Interviewer: The site on this target, a DUF3168 domain-containing protein from Maritalea, is mostly a set of strands where greasy side chains lie among polar and charged ones. How does a helical minibinder of 88 residues satisfy both kinds of chemistry?

The target sequence: MNSAMKILQTALVSALASDPELTSLIGVNRIFDAPPKGVRPPYVVIARHDANRRDAQATTLSTHLIDWHIWLSQPHRSDGLVIADRLCAVVLSNTAMAGDVKLVMTRHVRTESSIDKRNGWTRILVRTQFNLDFSQE

The starting binder: SEEEKEKKTQVKIYLPLLEKFREYAKKKKGKLEKNVREVLASTWEKLLKIAGYKVNEKLIKKYKKNLTKKDFDKMFAAVDEIEEEFEQ

Modelled complex:
Amino acid sequence: MNSAMKILQTALVSALASDPELTSLIGVNRIFDAPPKGVRPPYVVIARHDANRRDAQATTLSTHLIDWHIWLSQPHRSDGLVIADRLCAVVLSNTAMAGDVKLVMTRHVRTESSIDKRNGWTRILVRTQFNLDFSQE
Amino acid sequence: SEEEKEKKTQVKIYLPLLEKFREYAKKKKGKLEKNVREVLASTWEKLLKIAGYKVNEKLIKKYKKNLTKKDFDKMFAAVDEIEEEFEQ
């Protein structure tokens, strides 16, 4: 379970970081699993990763929910939605997985926009789902 | 929303079709015939897409060509997950 989560996160972060269209929207080196102290928007982080194993008859299957946060310094709602759409296009179409982890199906679950009262930044939450089959070898 | 209601209606149409394949396979007690296997894989893919999922195309090709018992169980684990997702 934990290795499948790390494999998934590494693959998705790599895909986002190498996508030219997303890079043109938010800049280079803007995709983090843990943002550096003091980093300023725009950037994307993995805010939450939940993984649940499927029932006993399919013990190698797991359902992963990842919450992405897109941070923007200004309330540019339309720009954030374009970035969110590109993020989804990249992460949901990526089928490359390492080792014995295979991607079965993916979807977009929801998108939310809000303003963080502490800093005035716009946060766009994008929740995505990835169903994995990890066959141990 | 109207899109969510329409999606739910379509899912409810396809779920019984998949269940009929599960019942057929249980009674069959052997490998599914090629035509049945191909229709099952296509129907499964259609259900998943209607439910809002992108599906691994290499997996669909595999299922149409060769569907093991473990593959069948994995297919229906996904069906059960979708049914749970869309129940009221």

Designer: It begins with a loop running along the target's strand at Val104 and Thr106, and its fourth helix lying across the sheet. The binder's Tyr53, in that loop, packs against target Met105, Thr106, Arg107 and Gln129 and hydrogen-bonds to the last two. All the structures and outcomes here are computed, and none has been measured. Each trial is compared with the parent sequence, the best design up to that point.

Interviewer: The first trial is K54M/D80S. What do those binder residues do?

Designer: Lys54, in the loop, makes a backbone hydrogen bond with target Thr106, while Asp80, on the fourth helix, only grazes target Arg54 and Gln57. The pair comes out behind in the prediction. Met54 keeps the backbone bond and adds packing on target Leu92 and Ser93, and Ser80 still brushes Arg54, so the contacts don't explain the loss.

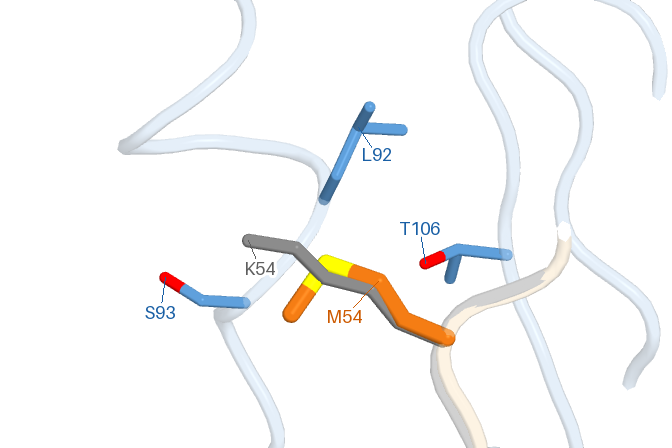
K54M beside target Leu92, Ser93 and Thr106, with the old side chain gray, the new one orange and target residues blue. Only one of the repeated predictions is pictured each time, with dashes for its possible hydrogen bonds; the text follows the consensus of the predictions, so the two can differ.

Interviewer: What about E85A?

Designer: The binder's Glu85, near the end of the fourth helix, forms a salt bridge with target Arg107. Alanine brings a large predicted loss, and the binder no longer has a reliable placement. A methyl group cannot pair with arginine, which suggests that this bridge helps hold the helix down.

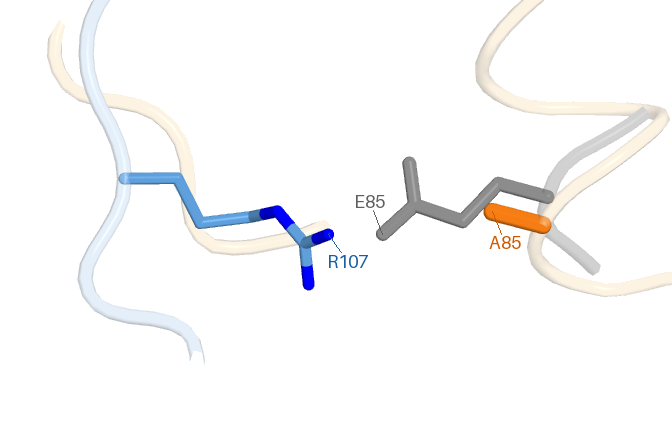
E85A with target Arg107.

Interviewer: And K54I/E81Q?

Designer: Alongside Lys54's backbone bond, this involves the binder's Glu81, which reaches from the fourth helix to hydrogen-bond with target Thr63, Gln129 and Asn131. The combination is computed to be strongly unfavorable, with no dependable model of the complex. A branched residue might strain the loop, or an amide might upset the polar network, but this trial cannot separate them.

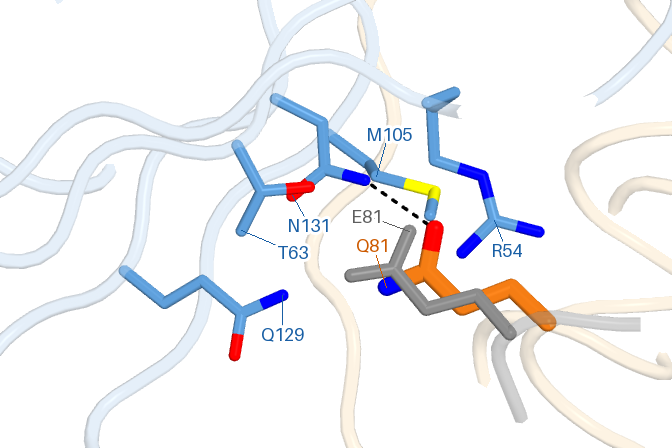
E81Q with target Arg54, Thr63, Met105, Gln129 and Asn131.

Interviewer: How does K54N/E84Y fare?

Designer: Lys54 again starts from its backbone bond, and the binder's Glu84, on the fourth helix, from a salt bridge with target Arg54. The variant falls far behind in the prediction, and its position is uncertain. Tyrosine cannot supply the negative charge, a plausible cost, though the loop change may contribute.

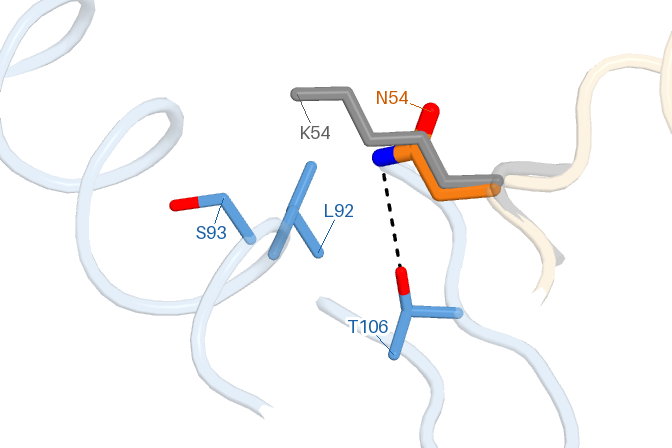
K54N with target Leu92, Ser93 and Thr106.

Interviewer: What happens with E81M?

Designer: Glu81 packs on target Thr63 as well as bonding to it, Gln129 and Asn131. Methionine is predicted to be very harmful. It makes only glancing contact with target Leu61, Thr63, Met105 and Asn131. Its length is similar, but a thioether is a poor hydrogen-bond partner, so those polar groups are probably left unsatisfied.

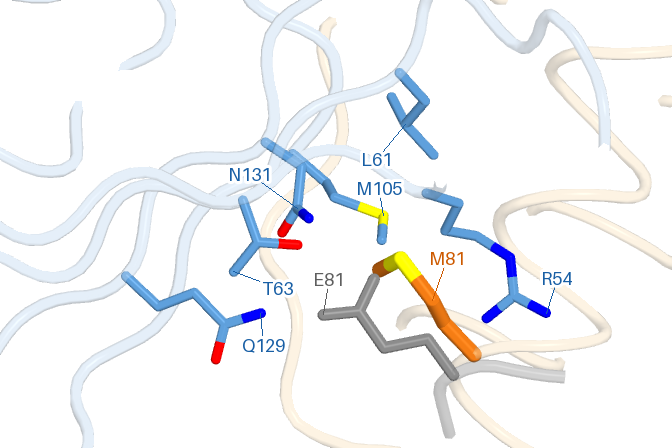
E81M among target Leu61, Thr63, Met105, Gln129 and Asn131.

Interviewer: Next is L48Y/G52R. Where are those?

Designer: Leu48, on the binder's second helix, rests on target Met105, and Gly52, in the loop, lies just within reach of target Thr106 and Arg107. The predicted loss is large, and no convincing arrangement emerges. Tyrosine may crowd Met105, or arginine may sit badly near Arg107 and restrict a turn that glycine allows.

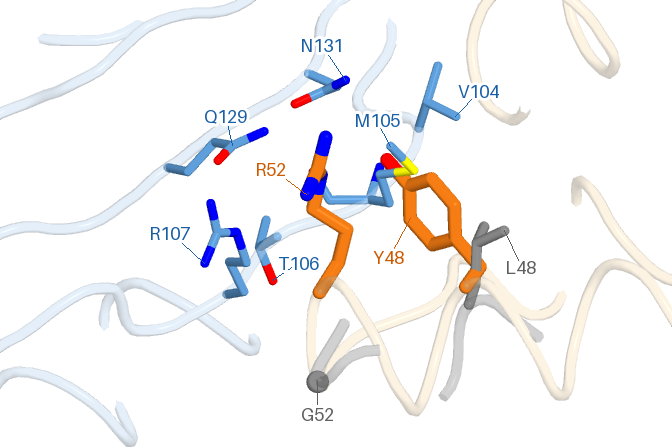
L48Y/G52R laid onto the parent's pose, near target Met105, Thr106 and Arg107.

Interviewer: And E81Q by itself?

Designer: It acts on the same bonds to target Thr63, Gln129 and Asn131, and it comes out far behind in the prediction. Gln81 keeps the Asn131 bond and leans against target Arg54, but lets go of the others. Swapping an acceptor oxygen for a donor group, and losing the charge, apparently disrupts a network that this parent relies on.

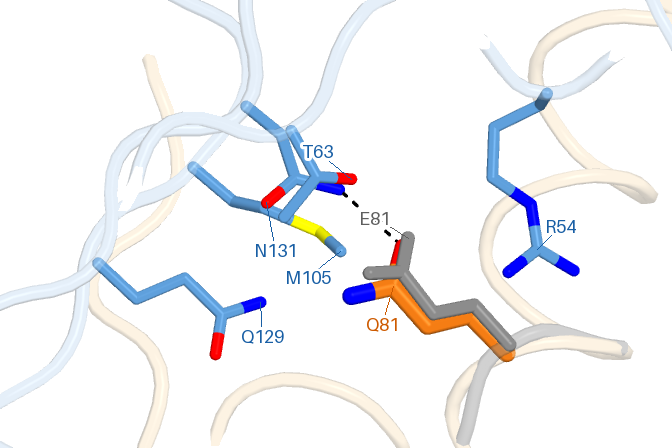
E81Q with target Arg54, Thr63, Gln129 and Asn131.

Interviewer: What do the leucines in L48A/L59F touch?

Designer: Leu48 covers target Met105, and Leu59, on the binder's third helix, covers target Val104. Changing both is computed to be highly unfavorable, leaving the docking unresolved. Alanine could open a gap and phenylalanine could overfill its space, and either might be responsible.

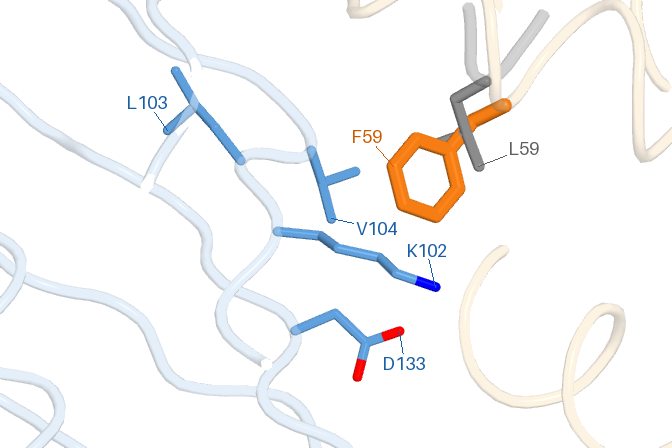
L59F with target Lys102, Leu103, Val104 and Asp133.

Interviewer: How about L48R/D80V?

Designer: The parent has Leu48 against target Met105 and Asp80 at the fringe, near target Arg54 and Gln57. This is another large predicted loss without a trustworthy pose. Putting a charge against methionine seems costly, although valine, which suits helices poorly, could share the blame.

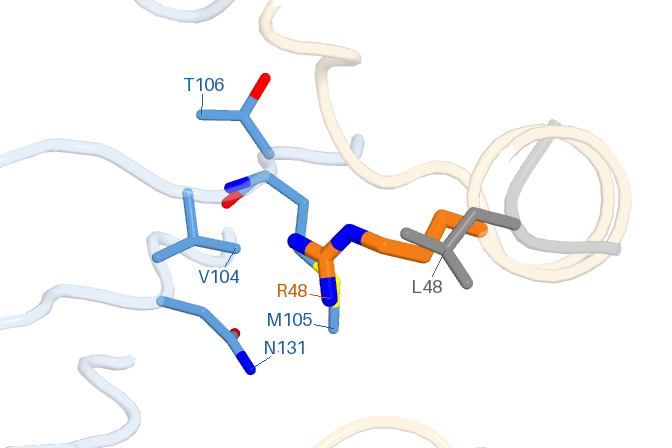
L48R laid onto the parent's pose, near target Val104, Met105, Thr106 and Asn131.

Interviewer: What does D73L do?

Designer: Asp73, on the binder's fourth helix, only skims target Gln57. Leucine is predicted to be helpful, and this variant becomes the parent sequence. Leu73 lightly touches Gln57 and Thr59, while the neighboring binder Lys74 now packs on Thr59. Leucine favors helices more than aspartate does, so it may steady this stretch; its own contacts explain little.

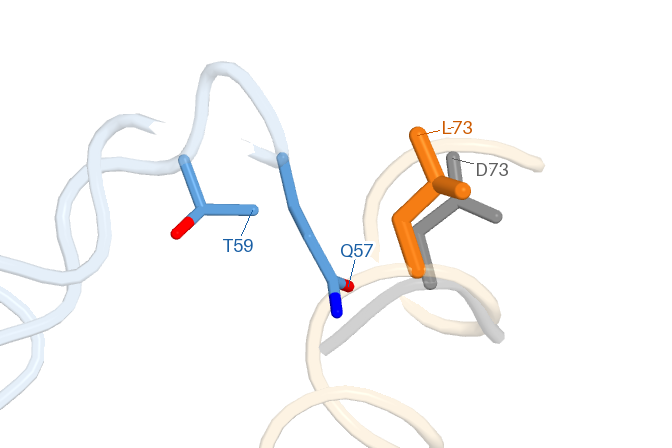
D73L with target Gln57 and Thr59.

Interviewer: With Leu73 in place, what about L48F/G52Y?

Designer: Leu48 packs on target Met105, and Gly52 sits close to target Thr106 and Arg107. The aromatic pair comes out far behind in the prediction, with no settled binding mode. There may be too little room for rings here. Every substitution of Leu48 so far has had a companion, so its own share is unknown.

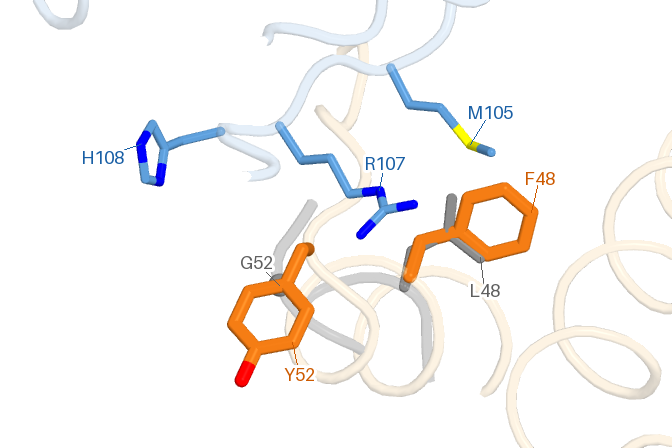
L48F/G52Y laid onto the parent's pose, near target Met105, Arg107 and His108.

Interviewer: How does E81Q behave in this parent?

Designer: Here Glu81 packs on target Arg54 and bonds to Thr63, Gln129 and Asn131. The result is a predicted loss, milder than before. Gln81 retains only the Arg54 packing and the Asn131 bond, and binder Lys74 slips off target Thr59. The thinner network probably still matters in this setting.

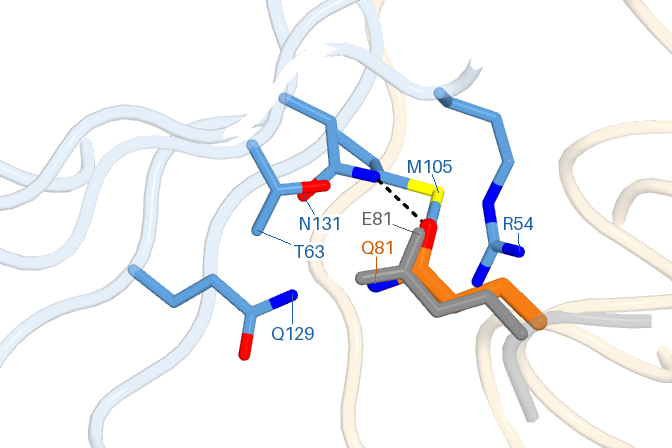
E81Q with target Arg54, Thr63, Gln129 and Asn131.

Interviewer: And F72T/A78L?

Designer: Both are on the binder's fourth helix. Phe72 has no lasting contact with the target, and Ala78 touches target Met105. Together the changes are computed to be favorable, and both join Leu73 in the parent sequence. Thr72 stays clear of the target, while Leu78 reaches Leu61 as well as Met105. Filling that greasy space is the likely benefit, though neither change is tested alone.

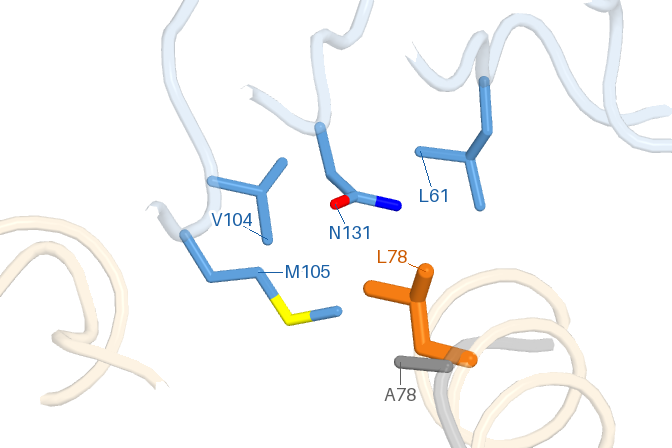
A78L with target Leu61, Val104, Met105 and Asn131.

Interviewer: What of E23K/E81Q?

Designer: Glu23, on the binder's first helix, makes no steady target contact, and Glu81 now bonds to target Thr63 and Asn131. The pair is predicted to be harmless but no better, so the parent stays. Lys23 remains out of contact, Gln81 keeps both bonds, and binder Tyr53 gains packing on target Thr106. Perhaps the added packing in this parent makes the charge at 81 less important.

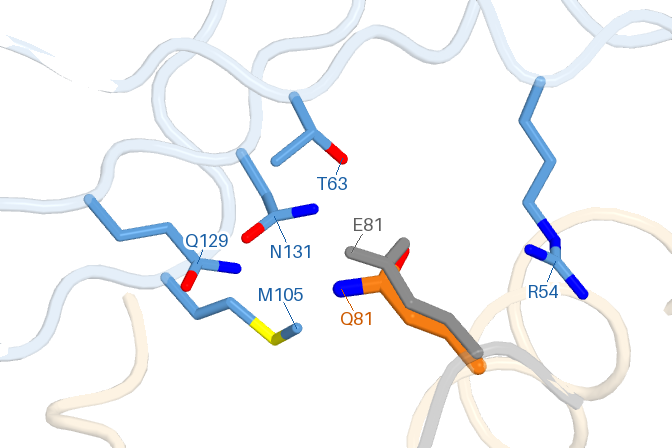
E81Q with target Thr63, Met105, Gln129 and Asn131.

Interviewer: Then K74R/E84Q. What is there beforehand?

Designer: The binder's Lys74 packs on target Leu61 and Asp133 and forms a salt bridge with Asp133, while Glu84 pairs with target Arg54. The variant comes out behind in the prediction. Arg74 bridges to Asp133 and Glu137 but leaves Leu61, Gln84 loses hold of the target, and binder Glu81 loses its bonds to Thr63 and Asn131. New packing, of binder Trp44 on target Val104 and binder Asn56 on target Thr95, apparently cannot compensate.

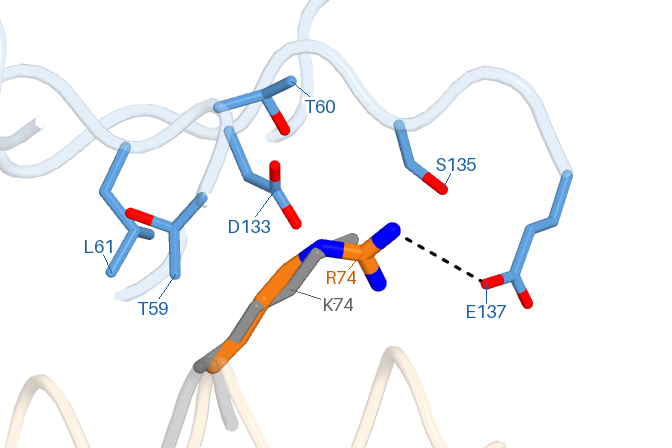
K74R with target Leu61, Asp133 and Glu137.

Interviewer: What about E87N?

Designer: Glu87, at the binder's tail end, has no consistent partner on the target. The prediction is essentially unchanged, and the parent is kept. Asn87 finds no partner either, which fits a position outside the interface.

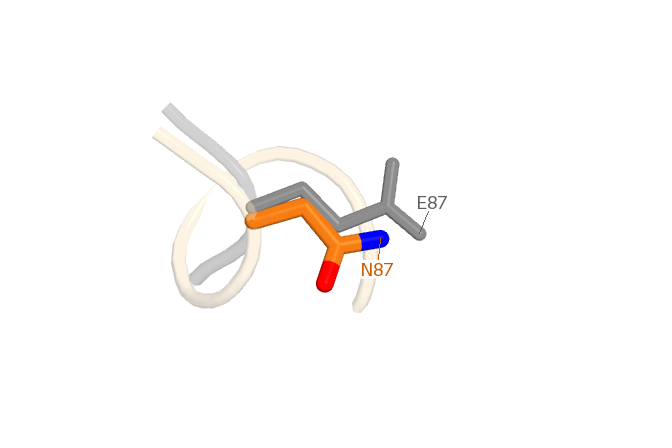
E87N, with no target residue close enough to be drawn.

Interviewer: And N56S/L78G?

Designer: Asn56, in the binder's loop, hydrogen-bonds to the backbone of target Leu103, pairs backbone to backbone with Val104 and packs on it. Leu78 rests on target Leu61 and Met105. The predicted loss is large. Ser56 keeps the Val104 contacts but misses Leu103, and Gly78 scarcely reaches Met105, although binder Lys54 gains packing on target Leu92. The shorter loop side chain and the hollowed, more flexible helix could both contribute.

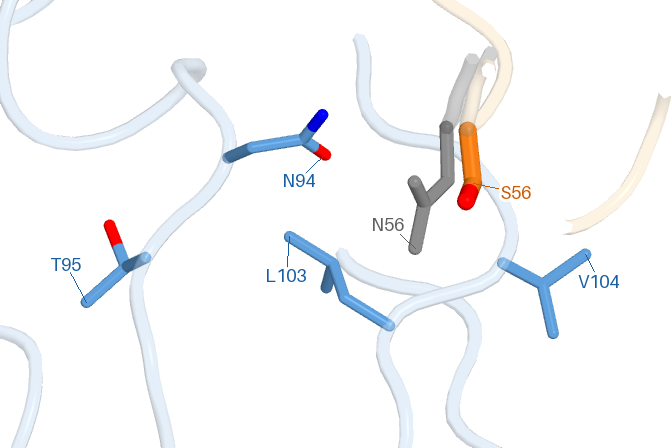
N56S with target Asn94, Thr95, Leu103 and Val104.

Interviewer: What does E81Q alone do in the current parent?

Designer: Glu81 starts with its bonds to target Thr63 and Asn131. Glutamine comes out about level in the prediction and is not adopted. It keeps only the Asn131 bond, while binder Tyr53 picks up packing on target Thr106. The same change is harmful in the earlier parents, so its cost seems to depend on how well the rest of the helix is supported.

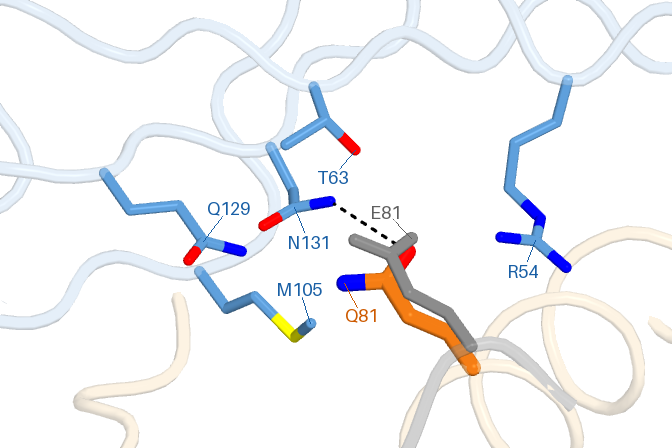
E81Q with target Thr63, Met105, Gln129 and Asn131.

Interviewer: And A77S/E81Q?

Designer: Ala77, on the binder's fourth helix, lightly contacts target Arg54, Thr59 and Leu61, and Glu81 bonds to Thr63 and Asn131. There is no clear predicted gain or loss, so neither change is carried forward. Ser77 adds a hydrogen bond to Arg54, Gln81 holds only Asn131, and binder Lys54 packs on target Leu92. An exposed hydrogen bond competes with water and may be worth little.

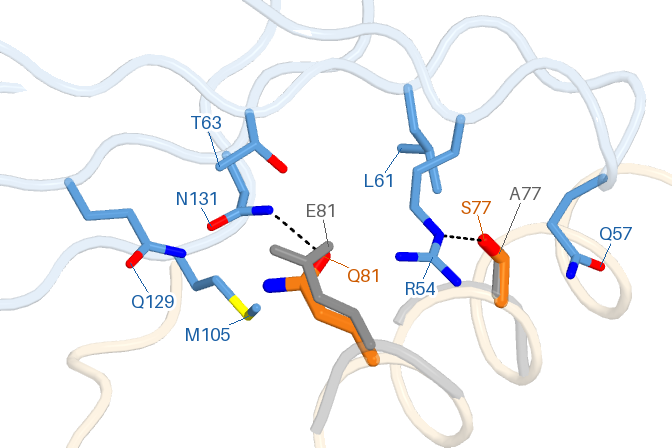
A77S/E81Q with target Arg54, Leu61, Thr63 and Asn131.

Interviewer: Which design is best overall?

Designer: The one carrying F72T/D73L/A78L, which comes out ahead of the start in the prediction and has a confidently modelled interface.

Its sequence: SEEEKEKKTQVKIYLPLLEKFREYAKKKKGKLEKNVREVLASTWEKLLKIAGYKVNEKLIKKYKKNLTKKDTLKMFALVDEIEEEFEQ

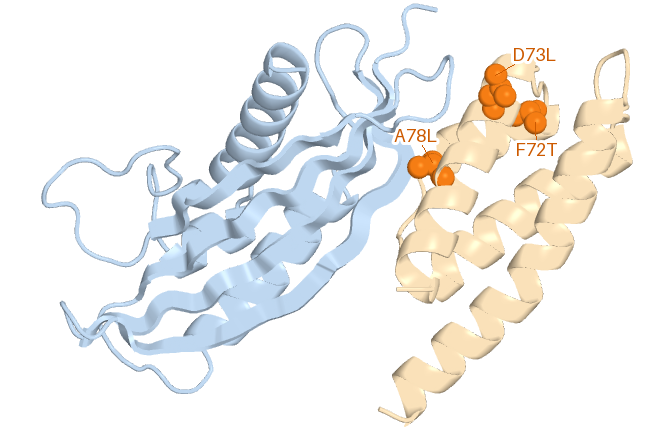
The whole final complex, with the target pale blue, the binder pale orange and the side chains that differ from the start as orange spheres.

Interviewer: So what does this target want from a binder?

Designer: The predictions favor aliphatic cover for its greasy strand residues: binder Leu48 and Leu78 on target Met105, Leu78 also on Leu61, and Leu59 on Val104. They favor keeping the loop intact, with binder Lys54 and Asn56 bonding to the target's backbone and Tyr53 to Arg107 and Gln129. Around these sit complementary charges, binder Glu85 with target Arg107, Glu84 with Arg54 and Lys74 with Asp133, of which only Glu85 is tested alone. Leucine is preferred to aspartate at binder position 73.

Position 81 needs a hydrogen-bonding side chain facing target Thr63 and Asn131. Glutamate is the safer choice, with glutamine tolerated only in the better-packed parent. The predictions argue against methionine there and against removing the charge at 85. Less certainly, because the changes come in pairs, they also argue against resizing or charging Leu48, adding bulk at 52 or 59, replacing Lys54 and shrinking 56 or 78.